# Mutating a minibinder against a winged helix protein

The target was a winged helix DNA-binding domain-containing protein.

Target sequence: MPDPGLDPVIHTEARLRVVSALSALGRGDRISFPRLQQLLDMTAGNLSTHLRRLEEADYVTITKTHEGRTPATYVELSDTGRAALDRYTRALRALLGGQL

Starting binder: SERRRRVIEFLRNKKEDFERLIAKAERIAAAESSGDDDDDDDKEEEKKSRKVVEGIKEFAKILESLLDAA

A model of the two together, with the target as the first chain:
């Protein structure tokens, strides 16, 4: 497994951006897909692709609802995702603190 | 080590990326403060937007601390 100390799901340009942004929301708080896309300056396709990878890892929860006639998609960081980001941050500190 | 150097470069690029996103979000917020949209749903979305921006700021501080220690 290449680079076992840095979670490969999180250690990418796009997914670290997504996870760090979602971490600011409390448990049970979620944000709409269009708003998240705007804040992260990502295309819908790019964000959708990376959210699917995060969902496969159980790091985000994606909820699809109806608001009137239009479907709406909401995103939140799961408890598992929060723990994974914490582990990722601790792994960075260990690596950069000169312990290697 | 080469692994350490690649990670440092990755984090520097990510810190700059977050700083760009924060600056964009703050310019948008400044422009929006002159307008008023008091729909309860719009207020809730704006509150969550501000929380996300603050989270990006907090993570950028973490990245800076890591880079300073490296």
């Amino acid at each position: 497994m290449p680079d076992p100390g840095l979670d490969p799901v999180i250690h990418t340009e796009a997914r670290l951006r997504v996870v760090s942004a979602l971490s600011a929301l409390g448990r049970g708080d979620r944000i709409s897909f269009p708003r998240l896309q705007q804040l992260l300056d990502m295309t819908a396709g790019n964000l959708s692709t990376h959210l699917r990878r995060l969902e496969e890892a159980d790091y985000v929860t994606i909820t699809k609802t109806h608001e009137g006639r239009t479907p709406a998609t909401y995103v939140e960081l799961s408890d598992t995702g929060r723990a994974a980001l914490d582990r990722y941050t601790r792994a960075l500190r260990a690596l950069l603190g000169g312990q290697l | 080590s080469e692994r350490r150097r690649r990670v440092i470069e990755f984090l520097r690029n990510k810190k700059e990326d977050f700083e760009r996103l924060i600056a964009k979000a703050e310019r948008i917020a400044a422009a929006e403060s002159s307008g008023d949209d008091d729909d309860d749903d719009d207020k809730e979305e704006e509150k969550k937007s501000r929380k996300v921006v603050e989270g990006i700021k907090e993570f950028a501080k973490i990245l800076e601390s890591l880079l300073d220690a490296a």

Every structure described here, and every gain, loss or tie, is a computational estimate rather than a measurement.

## K14A

Binder K14, in helix 1, formed a salt bridge and a backbone hydrogen bond with target E13, but also lay near the target's positively charged R17. Trimming it to alanine was expected to help, and this variant became the incumbent, the design to beat.

A14 only grazed target L16, while binder F18 gained packing against that leucine. Relieving repulsion from R17 and making room for nonpolar contact may have outweighed the lost salt bridge.

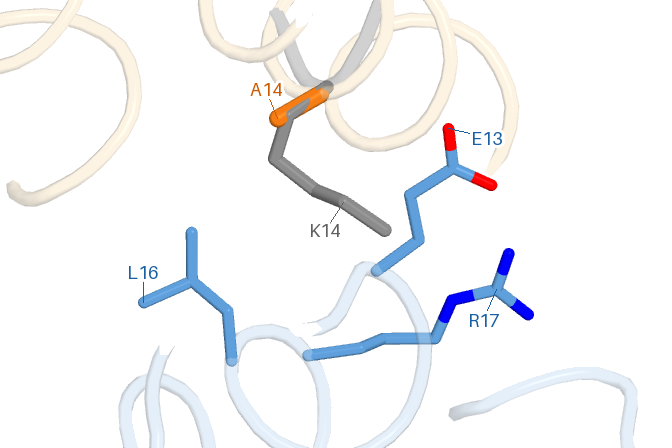
K14A near target E13, L16 and R17, with the old side chain in gray, the new one in orange and target residues in blue. These views use one predicted model apiece and draw its polar contacts as dashes; the discussion ignores those that don't recur across predictions.

## R4K

Near the start of helix 1, binder R4 rested on target L96 and hydrogen-bonded to its backbone. Lysine was expected to make little difference, so the incumbent stayed. K4 kept both interactions, suggesting that either long, positive side chain could serve.

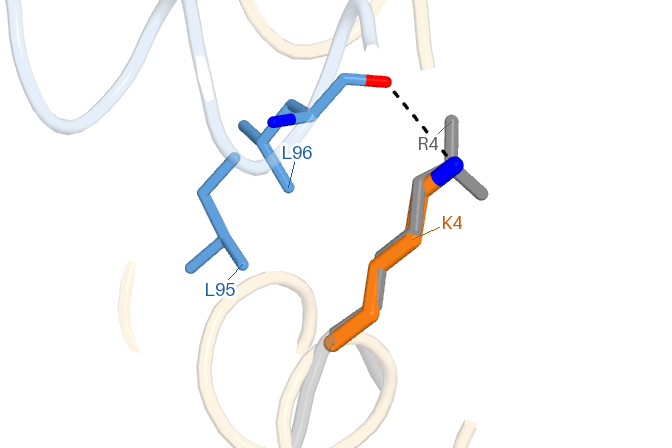
R4K beside target L95 and L96.

## N13K, E32L, E45D and E54L

In helix 1, binder N13 brushed target E13, and binder E32 brushed target R35. In helix 2, E45 lay loosely against target S32, R35 and Y74, while E54 had no steady partner. Together the mutations were expected to help, and all were carried forward in the new incumbent.

D45 formed a salt bridge with target R35, L32 packed against the same arginine, and L54 met target A24. K13 made no lasting contact. Binder I28 and F59 gained packing on target L39 and Y88, respectively, while binder S49 lost its hydrogen bond to R35 and binder A70 its packing on target L96. Arginine offers both a charged tip and a hydrocarbon stem, so an acid paired with a leucine plausibly suited it, though no mutation could be credited alone.

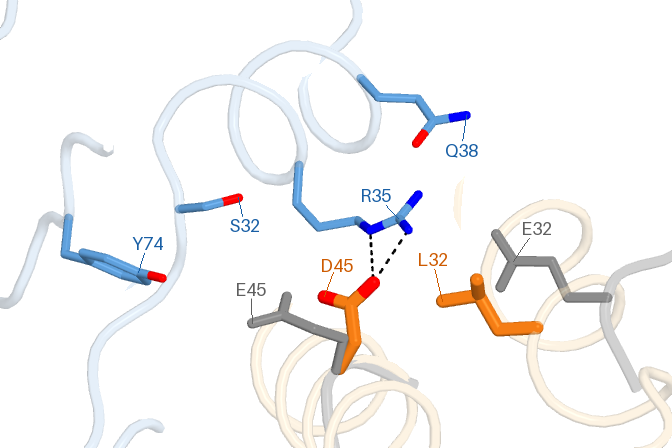
E45D and E32L with target S32, R35, Q38 and Y74.

## F59M

Binder F59, in helix 2, lay against target L16, S20, L85 and Y88. The expected effect of methionine was neutral, and it was not adopted. M59 retained all but the Y88 contact, so a flexible nonpolar chain apparently could stand in for the ring.

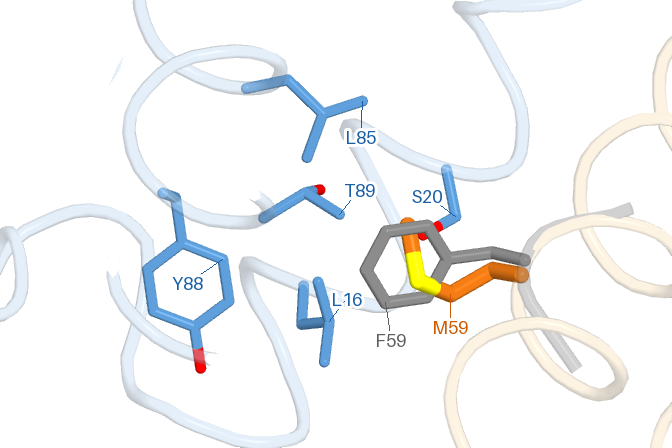
F59M among target L16, S20, L85, Y88 and T89.

## I28T, K48L, I56L and F59M

Binder I28 packed against target Q38 and L39, K48 hydrogen-bonded to the backbone of target R30, and I56 sat on target A21. Mutating these along with F59 was expected neither to help nor to hurt, leaving the incumbent in place.

T28 barely reached target R35 and Q38, L48 traded its hydrogen bond for packing on target D29 and I31, and L56 touched target L40 as well as A21. M59 again missed Y88. Gains and losses may have cancelled.

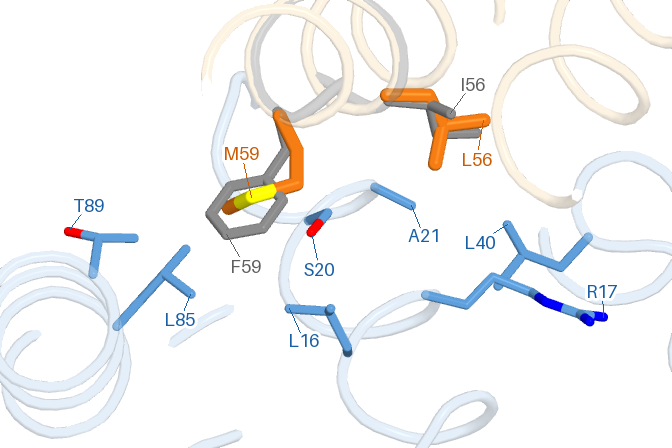
F59M and I56L near target L16, S20, A21, L40 and L85.

## K51A

In helix 2, binder K51 leaned on target L25 and formed a salt bridge with target D29. With alanine, no real change was expected, and the lysine stayed. A51 still touched L25 but could not pair with D29, which suggests that this salt bridge contributed little.

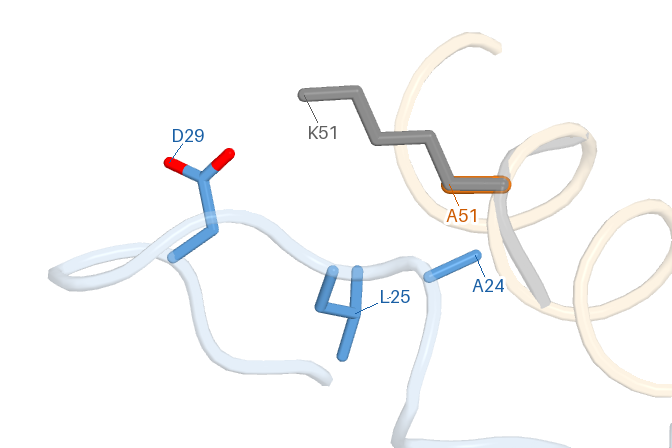
K51A beside target A24, L25 and D29.

## D17G

Binder D17, in helix 1, pressed against target E13, placing like charges together. Glycine was expected to leave matters much as they were and was not kept. G17 scarcely touched E13. Any relief from repulsion may have been offset by glycine's poor fit in a helix.

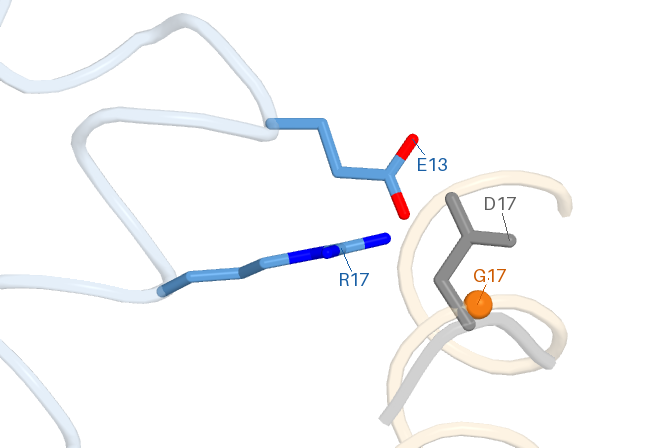
D17G near target E13 and R17.

## F18Y, R20Y, A25M and K51S

Binder F18 packed against target L16, R17 and S20, while binder R20 paired with target D41 and lay near R17. Binder A25 grazed target L39, and K51 engaged target L25 and D29. This combination was expected to hurt and was discarded.

Y18 hydrogen-bonded to target S20 and the backbone of L16 and R17, but packed only on R17. M25 reached L39, while Y20 and S51 lost their salt bridges. Forcing a hydroxyl into a snug nonpolar contact could have been costly, although the other mutations may share the blame.

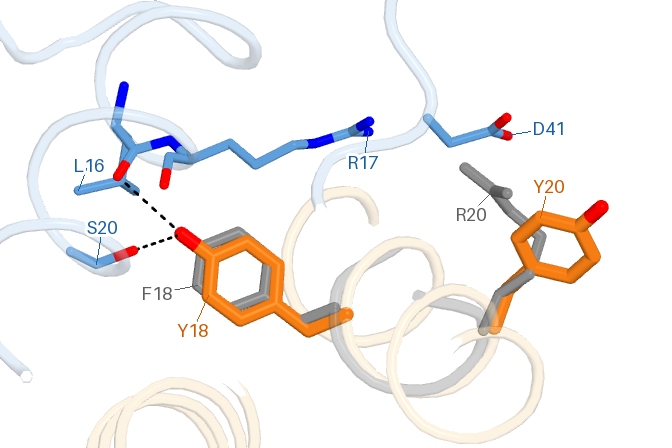
F18Y and R20Y with target L16, R17, S20 and D41.

## L11Y, I28K, D45T and S49L

Binder L11 rested on target L92, and I28 on target Q38 and L39. In helix 2, D45 paired with target R35, and S49 touched L39. Changing them together was expected to hurt badly, so the incumbent stood.

Y11 still met L92 and added hydrogen bonds to target H11 and Y88. K28 bonded to the backbone of Q38 but left L39, on which L49 packed. T45 replaced the R35 salt bridge with a hydrogen bond, and binder L32 lost its packing there. Crowding at position 11 and a weaker hold on R35 were both possible causes; new hydrogen bonds did not rescue the variant.

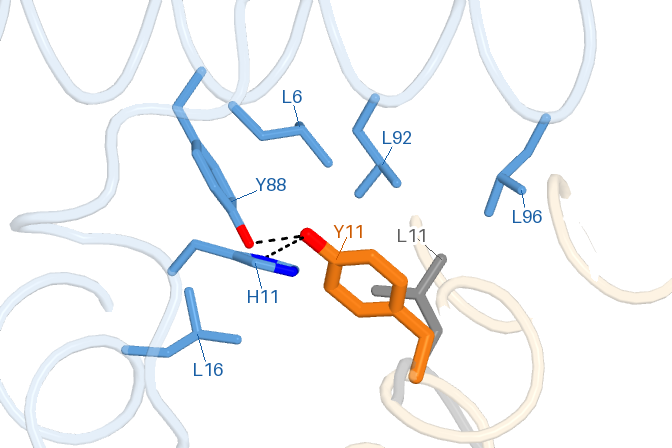
L11Y among target L6, H11, L16, Y88, L92 and L96.

## L21I, I28Y, G55S and A69V

Binder L21 packed against target R17 and L40, and I28 against target Q38 and L39. G55 skimmed target S20, A21, S23 and A24, while A69 had no steady contact. These mutations were expected to hurt as a group, and none was retained.

I21 kept the same partners, Y28 hydrogen-bonded to Q38 but left L39, and V69 brushed target L96. S55 bonded to S23 and the backbone of S20 and packed on A24, which binder L54 no longer did. Glycine may have allowed a closer approach between the helices, but that explanation was not tested alone.

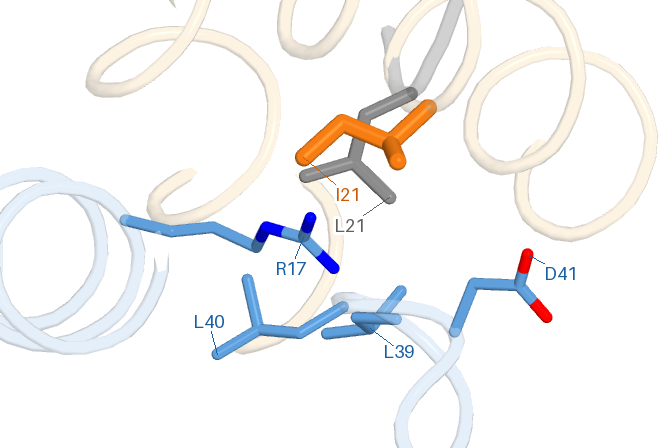
L21I near target R17, L39, L40 and D41.

## V7T

Binder V7, in helix 1, touched target L6 and L95. Threonine, similar in shape but polar, was expected to have little effect and was not carried forward. T7 kept L95 and lost L6, so this position seemed to tolerate some polarity.

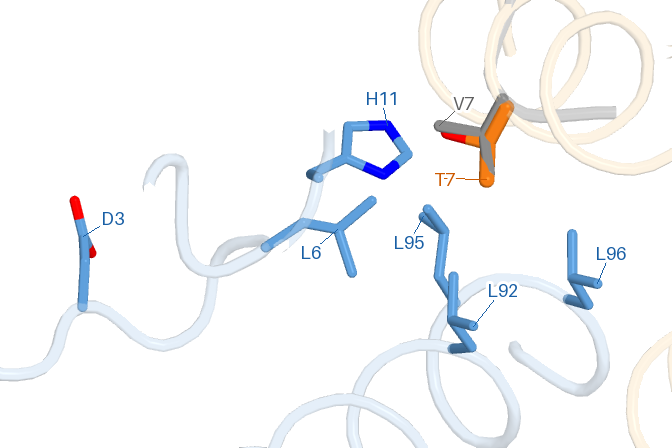
V7T with target D3, L6, H11, L92, L95 and L96.

## I28V

Here only binder I28, which lay on target Q38 and L39, was shortened. The variant was expected to perform about as well as the incumbent, which remained. V28 held both contacts, making isoleucine's extra carbon look dispensable.

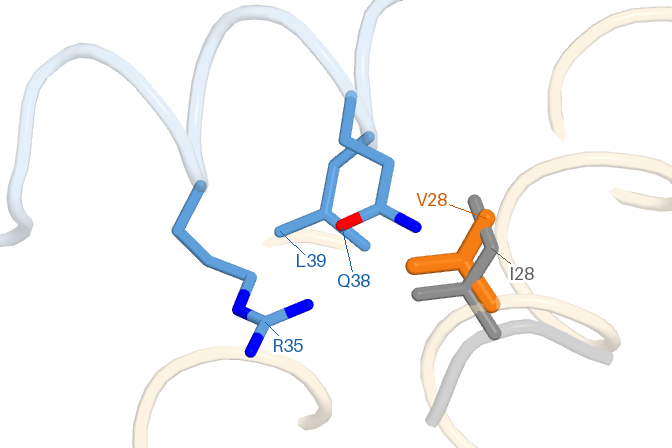
I28V beside target R35, Q38 and L39.

## A25T

Binder A25, in helix 1, barely reached target L39. Threonine was expected to hurt, and alanine was retained.

T25 packed on L39, but binder I28 lost its own contact with that leucine. Threonine is polar and branches close to the backbone, so it may have sat awkwardly in this helix and disturbed its neighbour's packing.

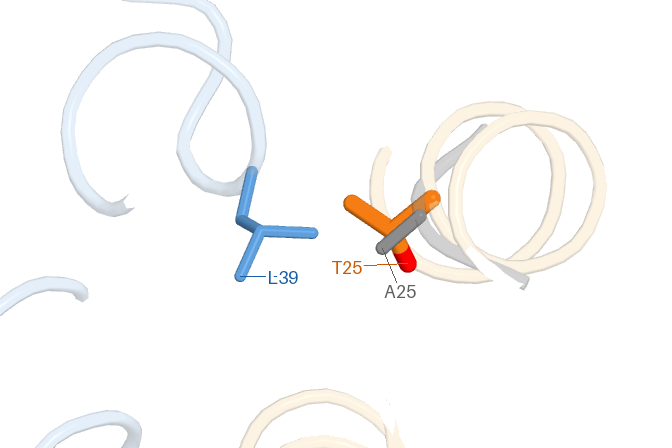
A25T beside target L39.

## I56E

Binder I56, in helix 2, packed against the small, nonpolar target A21. Glutamate was expected to hurt severely and was rejected.

E56 found no steady partner, and binder L54 lost contact with target A24. Burying a charge means stripping away its water, and A21 offers nothing in return. That cost probably explained why glutamate failed where leucine had been tolerated in an earlier combination.

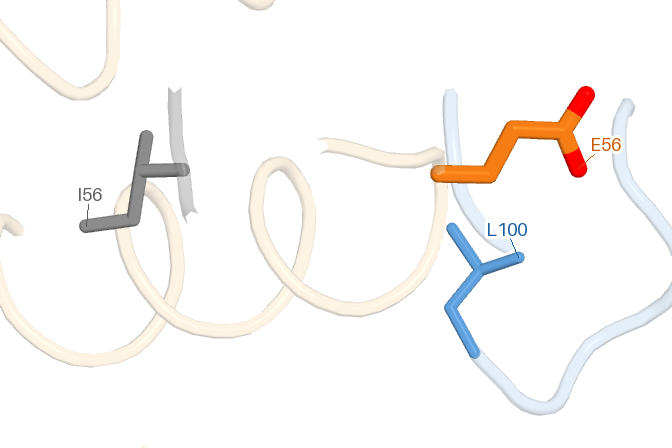
I56E with target L100, showing the old binder laid onto the new pose.

## K48V

In helix 2, binder K48 packed on target R30 and hydrogen-bonded to its backbone. Valine brought no expected gain or loss, and the incumbent was unchanged. V48 packed on target I31 instead, suggesting that this loop accepted either kind of contact.

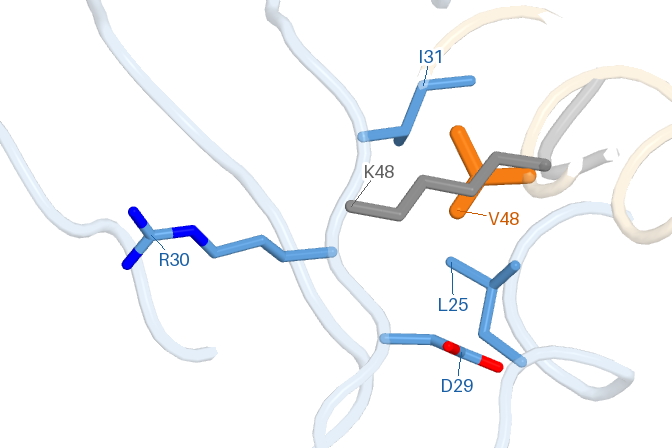
K48V near target L25, D29, R30 and I31.

## R4K, I8F, A14V and A25L

Binder R4 and I8 both touched target L96, while A14 grazed target L16 and A25 grazed target L39. The expected net effect of these helix 1 mutations was neutral, so none was kept.

K4 shifted to target L95, and F8 had no steady contact. V14 packed on target E13 and L16, and L25 on L39. The added packing may have balanced the losses at L96. Leucine's tolerance at position 25 also argued against size alone as threonine's problem.

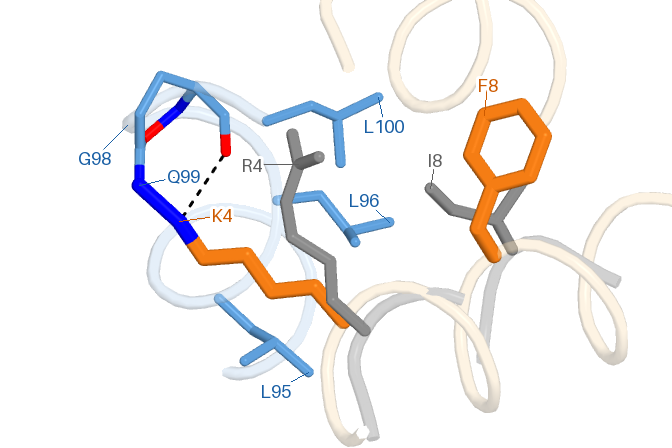
R4K and I8F near target L95, L96, G98, Q99 and L100.

## R4D, R20K, K24I and V52R

Binder R4 engaged target L96, and R20 and K24 both formed salt bridges with target D41. In helix 2, V52 nestled among target A21, L25, I31 and L39. This set was expected to hurt greatly and was dropped.

The binder could not be placed with confidence, so no new contacts could be assigned. A long, charged arginine in valine's nonpolar pocket was a plausible culprit, but the charge reversal at position 4 and the loss of K24 could also have mattered.

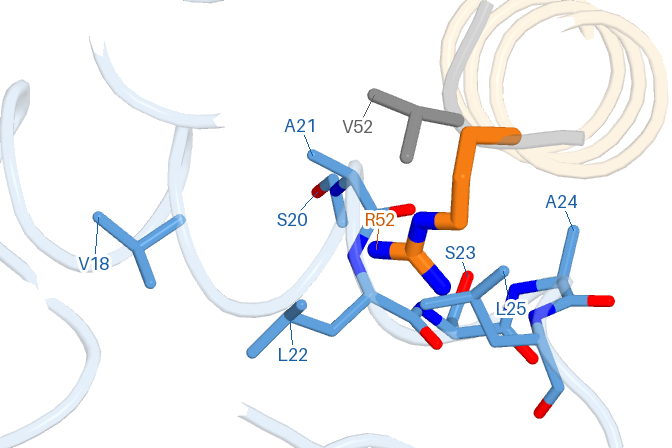
V52R near target V18, S20, A21, L22, S23, A24 and L25, with the variant laid onto the earlier design's pose.

## A70V

The binder's terminal A70 lightly touched target L96. Valine was expected to change little and was not adopted. V70 packed on L96, but a contact from a presumably mobile chain end may have been worth little.

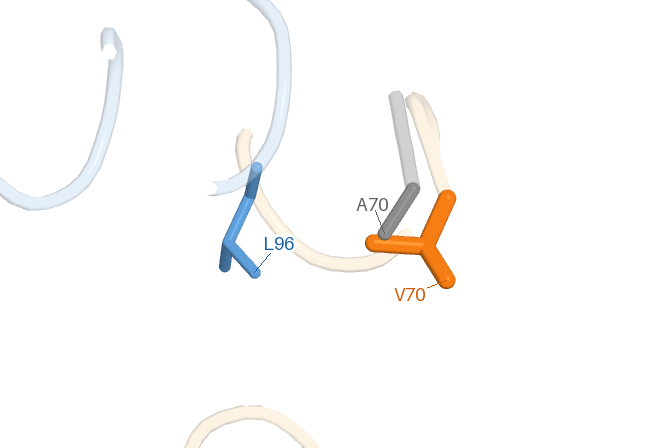
A70V beside target L96.

## R3Q, R4K, I28V and K48L

Binder R3 paired with target D3 and packed on L95. R4 engaged target L96, I28 touched target Q38 and L39, and K48 bonded to target R30. The variant was expected to be on a par with the incumbent and did not replace it.

Q3 lost the salt bridge and only brushed L95, K4 and V28 preserved their contacts, and L48 moved onto target D29. The D3 pairing therefore seemed dispensable in this combination.

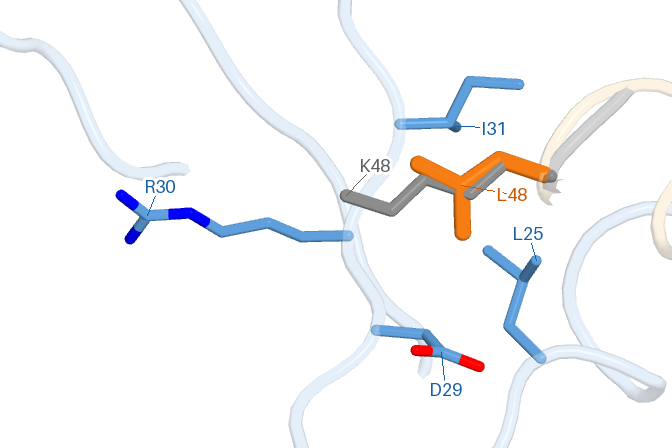
K48L with target L25, D29, R30 and I31.

## The final design

The best design overall carried N13K, K14A, E32L, E45D and E54L. It was expected to improve on the starting binder, and its interface was predicted with confidence.

Final binder: SERRRRVIEFLRKAKEDFERLIAKAERIAAALSSGDDDDDDDKEDEKKSRKVVLGIKEFAKILESLLDAA

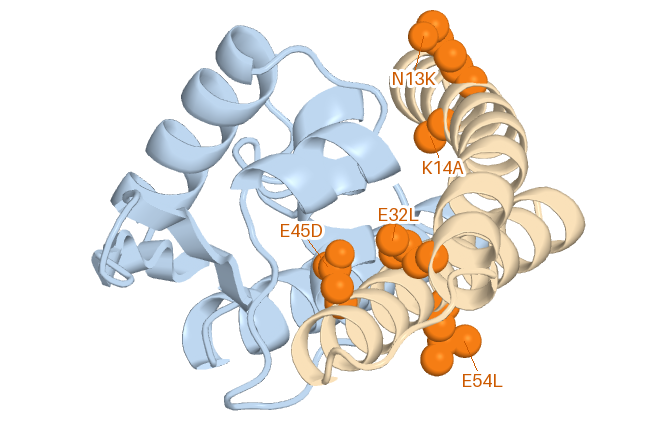
The final complex, with the target in pale blue, the binder in pale orange and side chains that differ from the start as orange spheres.

## What this target wants from a binder

The predictions favored a largely nonpolar interface spread over both binder helices. Binder V52 and I56 covered the patch around target A21, F18 and F59 met target L16 and S20, L21 touched target L40, and L11 and L66 met target L92. Position 56 gave the clearest evidence for needing a nonpolar side chain. Methionine served at 59 and valine at 28, while support for keeping L11, F18 and V52 came only from combined mutations.

Around this core, the predictions favored alanine over lysine at binder position 14, near target L16 and R17. They also favored, as a group, aspartate at 45 and leucine at 32 against target R35, with leucine at 54 against target A24. Positions 4, 48 and 51 were more forgiving, and the salt bridge from binder R20 to target D41 often vanished without an expected penalty.

The clearest things to avoid were glutamate at binder position 56 and threonine at 25, with arginine at 52 also suspect. Extra hydrogen bonds were no guarantee of improvement, since several variants gained them and were still expected to hurt.